# Reshaping a helical minibinder for 5-formyltetrahydrofolate cyclo-ligase

Our target was 5-formyltetrahydrofolate cyclo-ligase from Carnobacteriaceae: MTKQEIRKQTIERLKELTGKQKKEQEAAILARLFQTVEWKEAKIIATTMAQEMELNTRPIIEKAWEEGKQVVLPRAKKNRIMDFVRYTSETPMETSTFGLSEPAAALPAIPKADIDMVIVPGLAFSEKGYRVGFGGGYYDRFLADYTGNTVSLVFNEQKIPSFEIESFDIPIGLLITVNETKQTI

Our starting binder had 94 residues: MSELARKYAEIVEIIEQQLDVLRHDPADYEKIGHLQRKLNHRVLRAGPPRSEAEARHRAAAREFKEAIRRRRPVEERIRLGEELRAEARAVLAE

Backbone model:
């Protein structure tokens, strides 16, 4: 299957994920995340502001704050460059050119080297940790020289069989699903 | 070979690959990053250390990780990688 076919099929499967089933999967996935050594040892965690079909990341943010961790959120820049900015209840937010909520442009970025763990979004994931994204390439570019931990949170509907990958594709190191925490690399 | 021995043999191999990159192409942070992510996950995924040797190995891995993240002088990164390899081999020994 092509990446385009994978996107279409996965979106259709996600639309069938009901509110109760979605919440049950989220609870299981988040419980596993919070038990990982990667989570327990991280001081600065990069995550996202979830969109409608995505796993709700608000509980991740709140848990991180409760534990005294810093949360950083992505901000898109020119040329597929992405940086991350500290997110607190007082962080001014703006709407990106893609219509997504992001930290205000004037705020300072957190150095890539300081981020302990990146929760990497995607549409579909193989068991080997390769993902099909929505096509912007921002995480691919960011992860190219990122040396910290990478984690993806994966609904059952987002699991796919192996697909054709490029030599420059970067696998996500840890996949967390309802049933397991899978180290891919 | 035991599961523990297989795990630490793999860890040593990843460290050796990282040392090779550091010695021959220390600017290739795409490959360094890939190898470092593999190493971090294997060391962190072990659960609590089962011995003082494992505890020392994790401490060495944390120091090596920091040196890689901060892009410390290449000689320091190599030295710390060699120390990390020695600690991993100590786990294999007992």
């Amino acid at each position: 299957m092509t990446k385009q076919e994978i996107r279409k099929q996965t979106i259709e499967r996600l639309k069938e994920l009901t509110g109760k089933q979605k919440k049950e999967q989220e609870a299981a996935i988040l419980a596993r995340l919070f038990q990982t050594v990667e989570w327990k040892e991280a001081k600065i965690i990069a995550t996202t502001m979830a969109q409608e079909m995505e796993l709700n990341t608000r509980p991740i943010i709140e848990k991180a704050w409760e534990e005294g961790k810093q949360v950083v959120l992505p901000r898109a820049k020119k040329n597929r460059i992405m940086d991350f900015v500290r997110y607190t209840s007082e962080t001014p937010m703006e709407t990106s050119t893609f219509g997504l909520s992001e930290p205000a442009a004037a705020l300072p970025a957190i150095p890539k080297a300081d981020i302990d763990m990146v929760i990497v979004p995607g549409l579909a994931f193989s068991e080997k940790g390769y993902r099909v994204g929505f096509g912007g390439g921002y995480y691919d570019r960011f992860l190219a020289d990122y040396t910290g931990n990478t984690v993806s949170l994966v609904f059952n509907e987002q699991k796919i069989p192996s697909f054709e990958i490029e030599s420059f594709d970067i696998p996500i190191g840890l996949l967390i699903t309802v049933n397991e925490t899978k180290q891919t690399i | 070979m035991s599961e523990l021995a297989r795990k630490y043999a793999e860890i040593v191999e990843i460290i050796e690959q990282q040392l090779d990159v550091l010695r021959h192409d220390p600017a290739d942070y795409e490959k360094i990053g890939h190898l470092q992510r593999k190493l971090n996950h294997r060391v962190l995924r072990a659960g609590p250390p089962r011995s003082e040797a494992e505890a020392r190995h994790r401490a060495a891995a944390r120091e090596f990780k920091e040196a890689i993240r901060r892009r410390r002088p290449v000689e320091e990164r190599i030295r710390l990688g060699e120390e990390l390899r020695a600690e991993a081999r100590a786990v294999l020994a007992e």

The site on the target included a helical patch at Val37, Glu38 and Glu41, an acidic patch at Asp114 and Asp116, the stretch from Leu143 to Thr150, and the chain's end at Ile185. Every structure here, and every gain, loss or tie, was computed rather than measured.

At each step, a variant was compared with the parent sequence, the best design up to that point.

## Step 1: Asn40→Lys/Arg42→His/Arg70→Glu

We began with two swaps in binder helix 2 and one in helix 3. The starting design had no reliable placement on the target, so its contacts were unknown. The mutant was predicted to bind less avidly than the parent sequence and was dropped. It could not be placed either, leaving the loss unexplained.

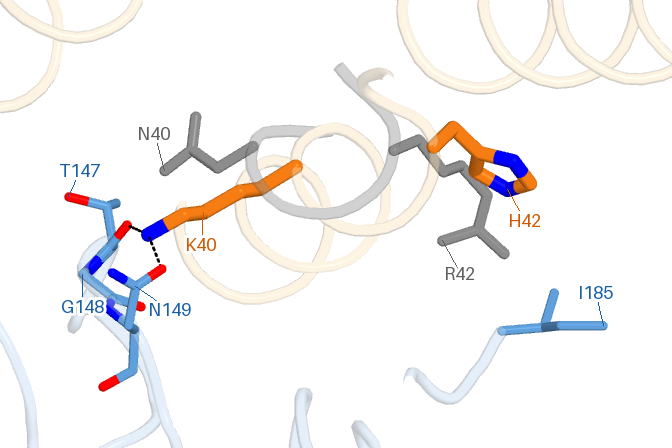
Asn40→Lys/Arg42→His, with the old binder laid onto the new pose, old side chains gray, new ones orange, and target Thr147, Gly148, Asn149 and Ile185 blue. The close-ups each come from a single predicted structure, whose polar contacts are dashed; some don't hold up in repeat predictions, and the text doesn't count them.

## Step 2: Glu30→Asp/Leu44→Met/Arg62→Glu

These swaps also fell in helices 2 and 3, again without known contacts. The prediction marked them as affinity-reducing, and the parent sequence stayed. No trustworthy complex emerged to say why.

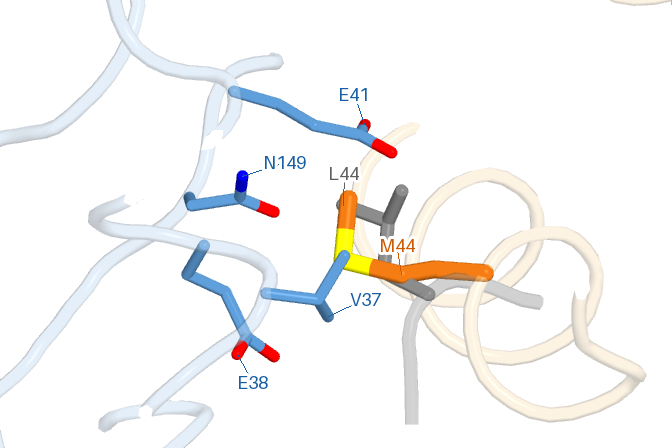
Leu44→Met beside target Val37, Glu38, Glu41 and Asn149.

## Step 3: Glu16→Asp/Tyr29→His/Glu54→Lys

Next came one swap in each of the first three helices of the still unplaced binder. Predicted binding rose far above that of the parent sequence, and all three were carried forward.

The binder now had a defined position. Its His29 grazed target Ala144 and Asp145, while Asp16 and Lys54 made no lasting contact. So light a touch hardly explains the gain, and no single swap can take the credit.

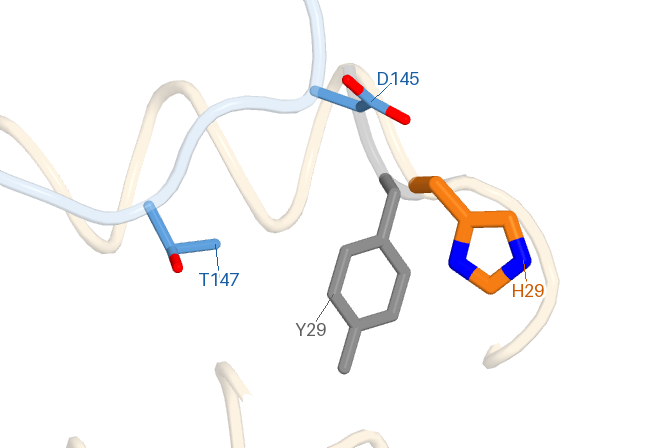
Tyr29→His beside target Asp145 and Thr147.

## Step 4: Gln36→Phe/Asn40→Gln/Leu44→Phe

Along helix 2, Gln36 rested on target Thr147, Asn40 hydrogen-bonded to target Asn149 and the Thr147 backbone, and Leu44 lay against target Val37 and Glu38. The model expected binding to fall sharply, so the swaps were discarded. The binder lost its clear placement, perhaps because three larger side chains crowded a close-fitting face.

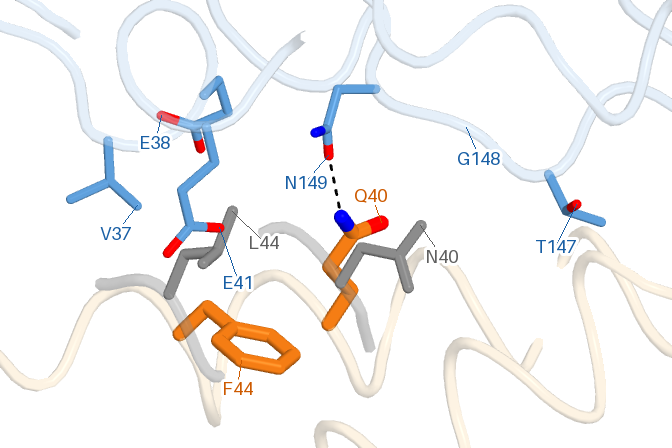
Leu44→Phe/Asn40→Gln near target Val37, Glu38, Thr147 and Asn149.

## Step 5: Glu30→Lys

Glu30, early in helix 2, leaned on target Ala144. With lysine there, the binder was predicted to hold on about as tightly as the parent sequence, which stayed. Lys30 touched the same alanine, suggesting that the sign of the charge mattered little.

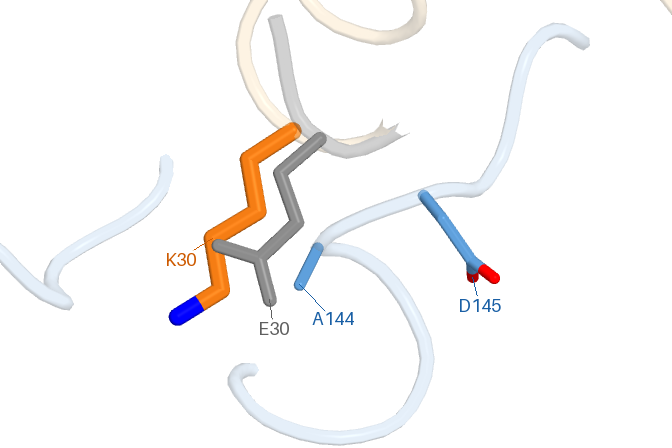
Glu30→Lys beside target Ala144 and Asp145.

## Step 6: Lys38→Phe/Asn40→Leu/Leu44→Met

In helix 2, Lys38 lay against target Ile185, Asn40 bonded to target Thr147 and Asn149, and Leu44 covered target Val37 and Glu38. This mutant was expected to bind far less avidly and was set aside. No dependable pose remained. Leucine cannot make asparagine's side-chain hydrogen bonds, a plausible cost, though the other swaps may have contributed.

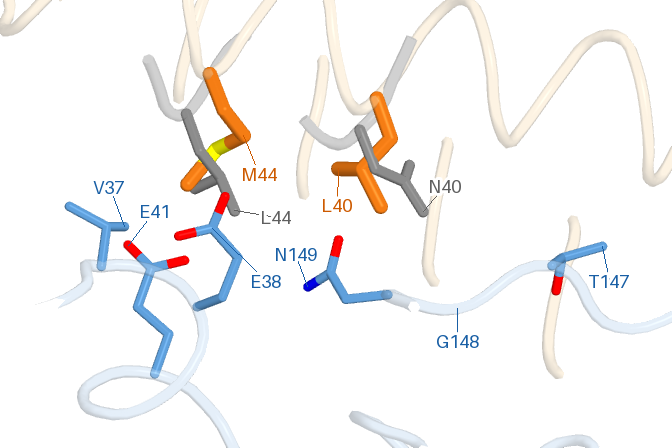
Leu44→Met/Asn40→Leu near target Val37, Glu38, Thr147 and Asn149.

## Step 7: Glu30→Asn/His41→Asn/Arg69→His

Binder Glu30 touched target Ala144. His41, in helix 2, nestled among target Glu38, Asn149, Gly173 and Gln183, hydrogen-bonding to Glu38 and the Thr150 backbone. Arg69, in helix 3, bonded to the backbone of target Ala113 and formed a salt bridge with Asp116. The computed verdict was a large loss of affinity, and the parent sequence stood.

Asn30 only brushed the target. Asn41 bonded to target Glu38 and Asn149 but not Thr150, and His69 kept Ala113 but lost Asp116. Binder Arg70 also lost its salt bridge to target Asp114. Poorer filling around position 41 and weaker charge pairing probably both hurt.

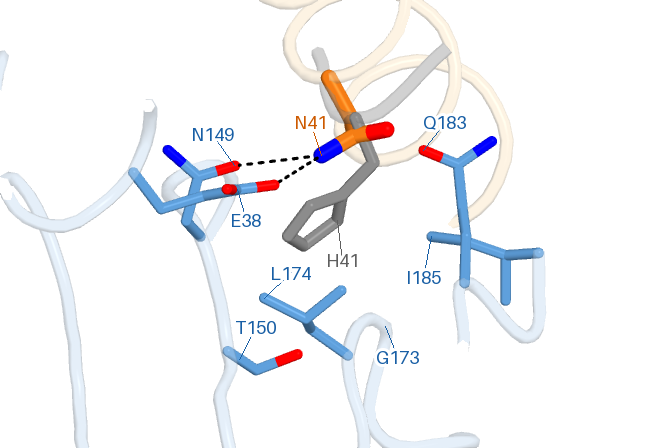
His41→Asn among target Glu38, Asn149, Thr150 and Gln183.

## Step 8: Leu39→Asn

Leu39 sat in helix 2 without any persistent target contact. Asparagine put predicted binding far below the parent sequence and was rejected. The variant could not be placed reliably. Leucine may have supported the binder's own core, a job that suits a polar, poor helix former badly.

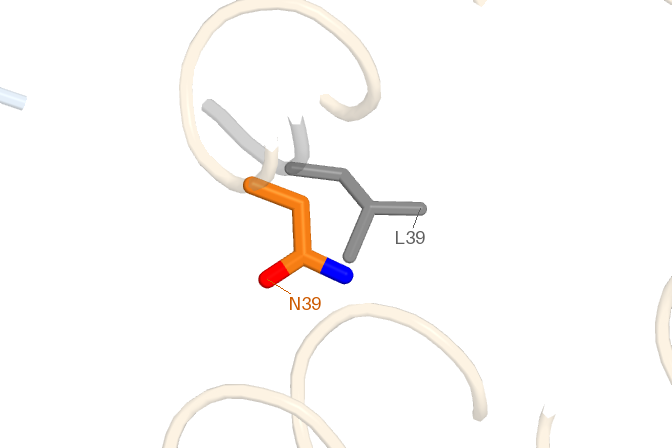
Leu39→Asn, laid onto the earlier design's pose, with no target residue close enough to draw.

## Step 9: Arg42→Glu

Arg42, also in helix 2, hydrogen-bonded to the backbone of target Ile185. The model expected binding to drop steeply, so arginine stayed. The pose became uncertain. Glutamate cannot donate that bond, and its negative charge was probably unwelcome at this acidic site.

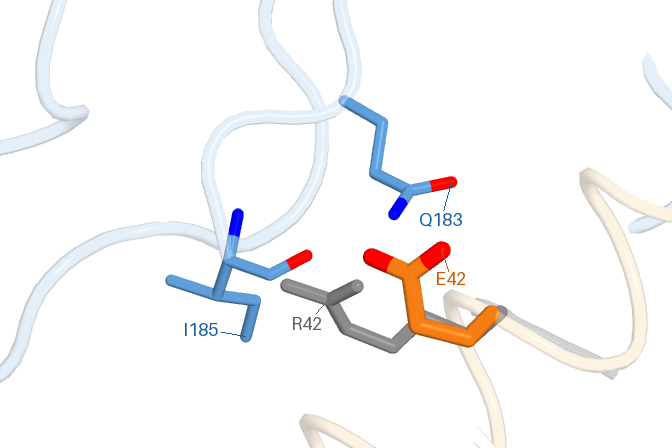
Arg42→Glu, laid onto the earlier design's pose, near target Gln183 and Ile185.

## Step 10: Glu30→Asp/Gln36→Met/Arg45→Gln

In helix 2, Glu30 and Gln36 touched target Ala144 and Thr147 respectively, while Arg45 paired with target Glu38 and rested on Leu174. This binder was predicted to hold far more loosely and went no further. It had no convincing placement. Removing the salt bridge was one possible cause, but that swap was never tested alone.

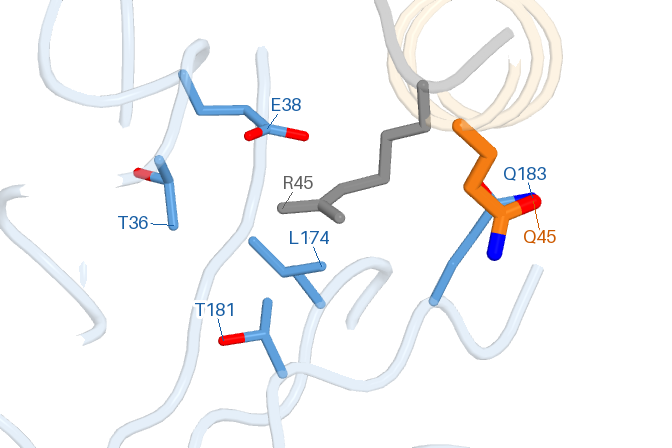
Arg45→Gln, laid onto the earlier design's pose, near target Glu38, Leu174 and Gln183.

## Step 11: Glu30→Val

We returned to binder Glu30 and its contact with target Ala144. The valine mutant was predicted to bind more avidly and became the parent sequence. Val30 sat against the same alanine. Since lysine had made little difference, a compact nonpolar group may have suited that methyl side chain better than either long, charged one.

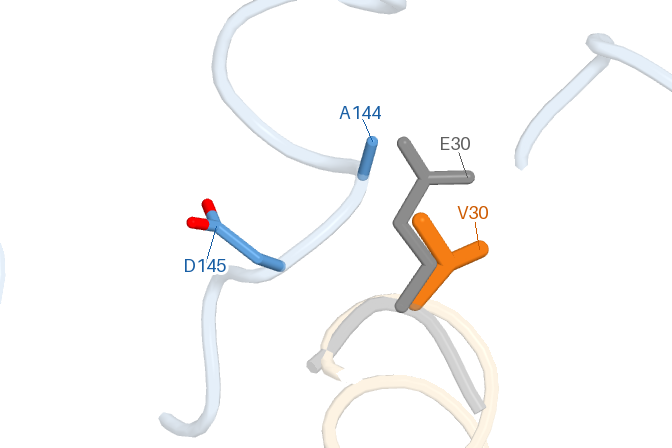
Glu30→Val beside target Ala144 and Asp145.

## Step 12: Val30→Leu/Lys38→Pro/His41→Ser

Along helix 2, Val30 met target Ala144, Lys38 met target Ile185, and His41 bonded to target Glu38 and Thr150. The swaps were computed to be strongly affinity-reducing and were not kept.

Leu30 shifted to target Phe168, Pro38 still touched Ile185, and Ser41 barely reached its neighbours, losing histidine's hydrogen bonds. Serine was probably too short, and proline may have distorted the helix.

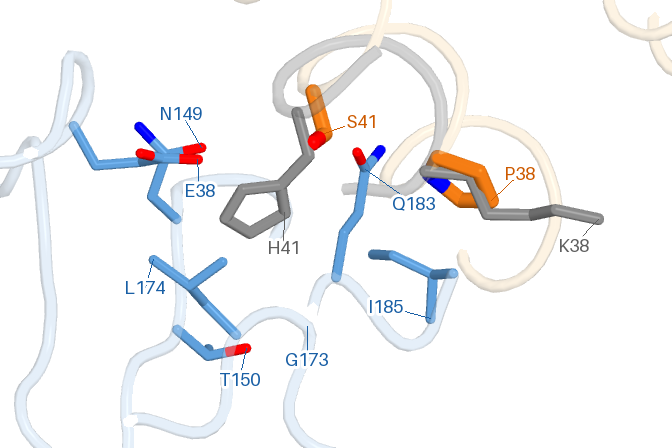
His41→Ser/Lys38→Pro near target Glu38, Asn149, Thr150 and Ile185.

## Step 13: Glu75→Ala

Glu75, in helix 4, had no regular partner on the target. Predicted binding came out roughly level with the parent sequence, which was retained. Ala75 found no partner either, consistent with a position outside the interface.

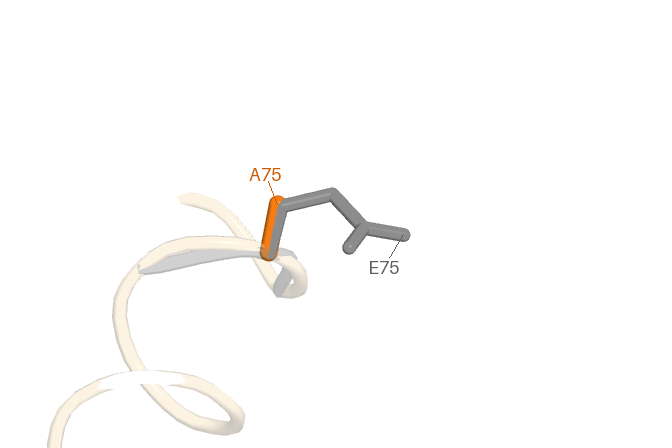
Glu75→Ala, with no target residue close enough to draw.

## Step 14: Ala46→Leu/His57→Thr/Val91→Ala

These residues, in helices 2, 3 and 4, all lacked stable target contacts. The model expected binding to rise, and the variant became the parent sequence.

The new side chains also stayed off the target. Elsewhere, binder Asn40 regained its hydrogen bond to target Asn149 and Arg45 gained one to target Gln183, while His41 and Arg45 each lost some packing. The helices may have settled differently, though we cannot say through which swap.

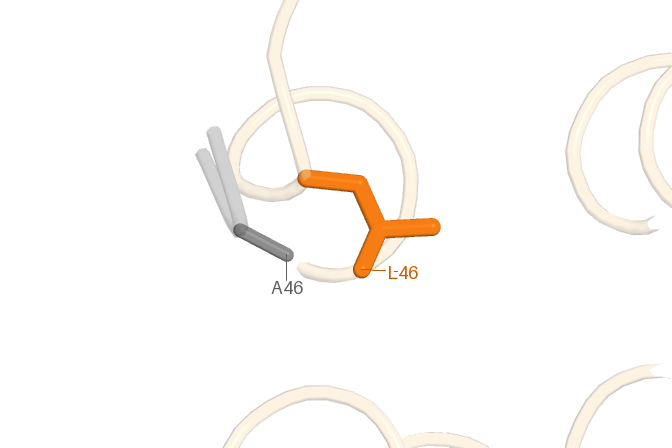
Ala46→Leu, with no target residue close enough to draw.

## Step 15: Arg37→Lys/Lys38→Phe/Arg69→His

Arg37, in helix 2, bonded to the backbones of target Leu143 and Tyr146 and lay along Tyr146 and Thr147. Binder Lys38 touched target Ile185, and Arg69 held target Ala113 and Asp116. The variant was predicted to bind much more loosely and was dropped.

No reliable complex remained. Lysine and histidine lack arginine's forked guanidinium group, which may have mattered. Lys38→Phe and Arg69→His had each appeared in an earlier losing combination, but never alone.

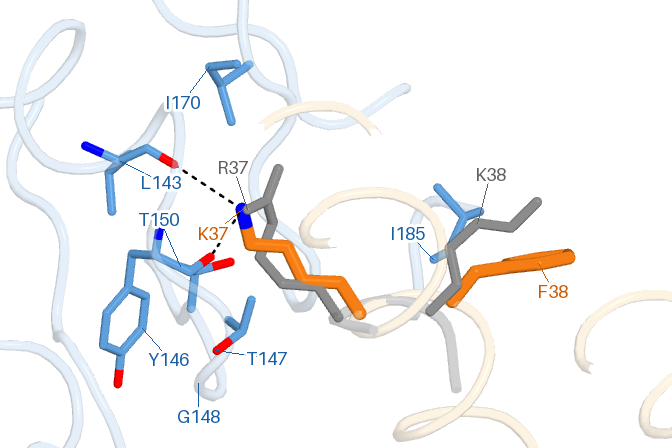
Arg37→Lys/Lys38→Phe near target Leu143, Tyr146, Thr147 and Ile185.

## What this target wanted from a binder

The best design came from step 14 and carried Glu16→Asp/Tyr29→His/Glu30→Val/Ala46→Leu/Glu54→Lys/His57→Thr/Val91→Ala. It had a confidently modelled interface and was predicted to bind far better than the start.

Its sequence was: MSELARKYAEIVEIIDQQLDVLRHDPADHVKIGHLQRKLNHRVLRLGPPRSEAKARTRAAAREFKEAIRRRRPVEERIRLGEELRAEARAALAE

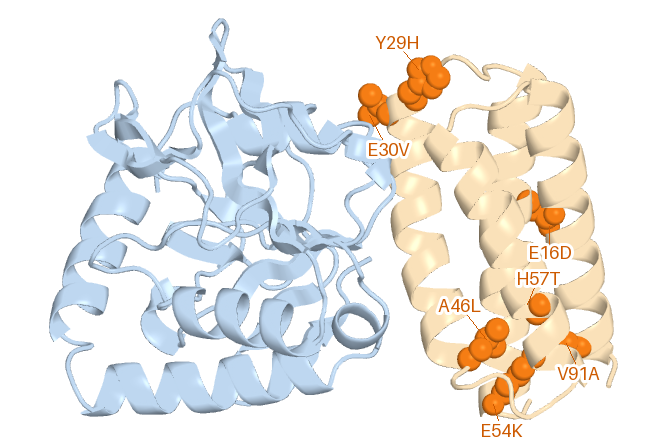
The final complex, with the target pale blue, the binder pale orange, and side chains that differ from the start as orange spheres.

The predictions favored an interface carried by binder helix 2. That meant a compact nonpolar residue at 30 against target Ala144, leucine at 44 against target Val37 and Glu38, and Gln36 and Lys38 resting on target Thr147 and Ile185. Hydrogen-bond donors Arg37, Asn40 and Arg42 reached the target's backbone, while His41 and Arg45 engaged target Glu38.

They also favored positive charge in and just after helix 3, where binder Arg58, Arg69, Arg70 and Arg71 paired with target Glu41, Asp116, Asp114 and Asp145, respectively.

The clearest things to avoid, in these predictions, were glutamate at binder position 42 and asparagine in place of Leu39. Combined swaps argued, less directly, against adding bulk at 36, 40 and 44, shrinking His41, putting phenylalanine or proline at 38, or replacing the interface arginines.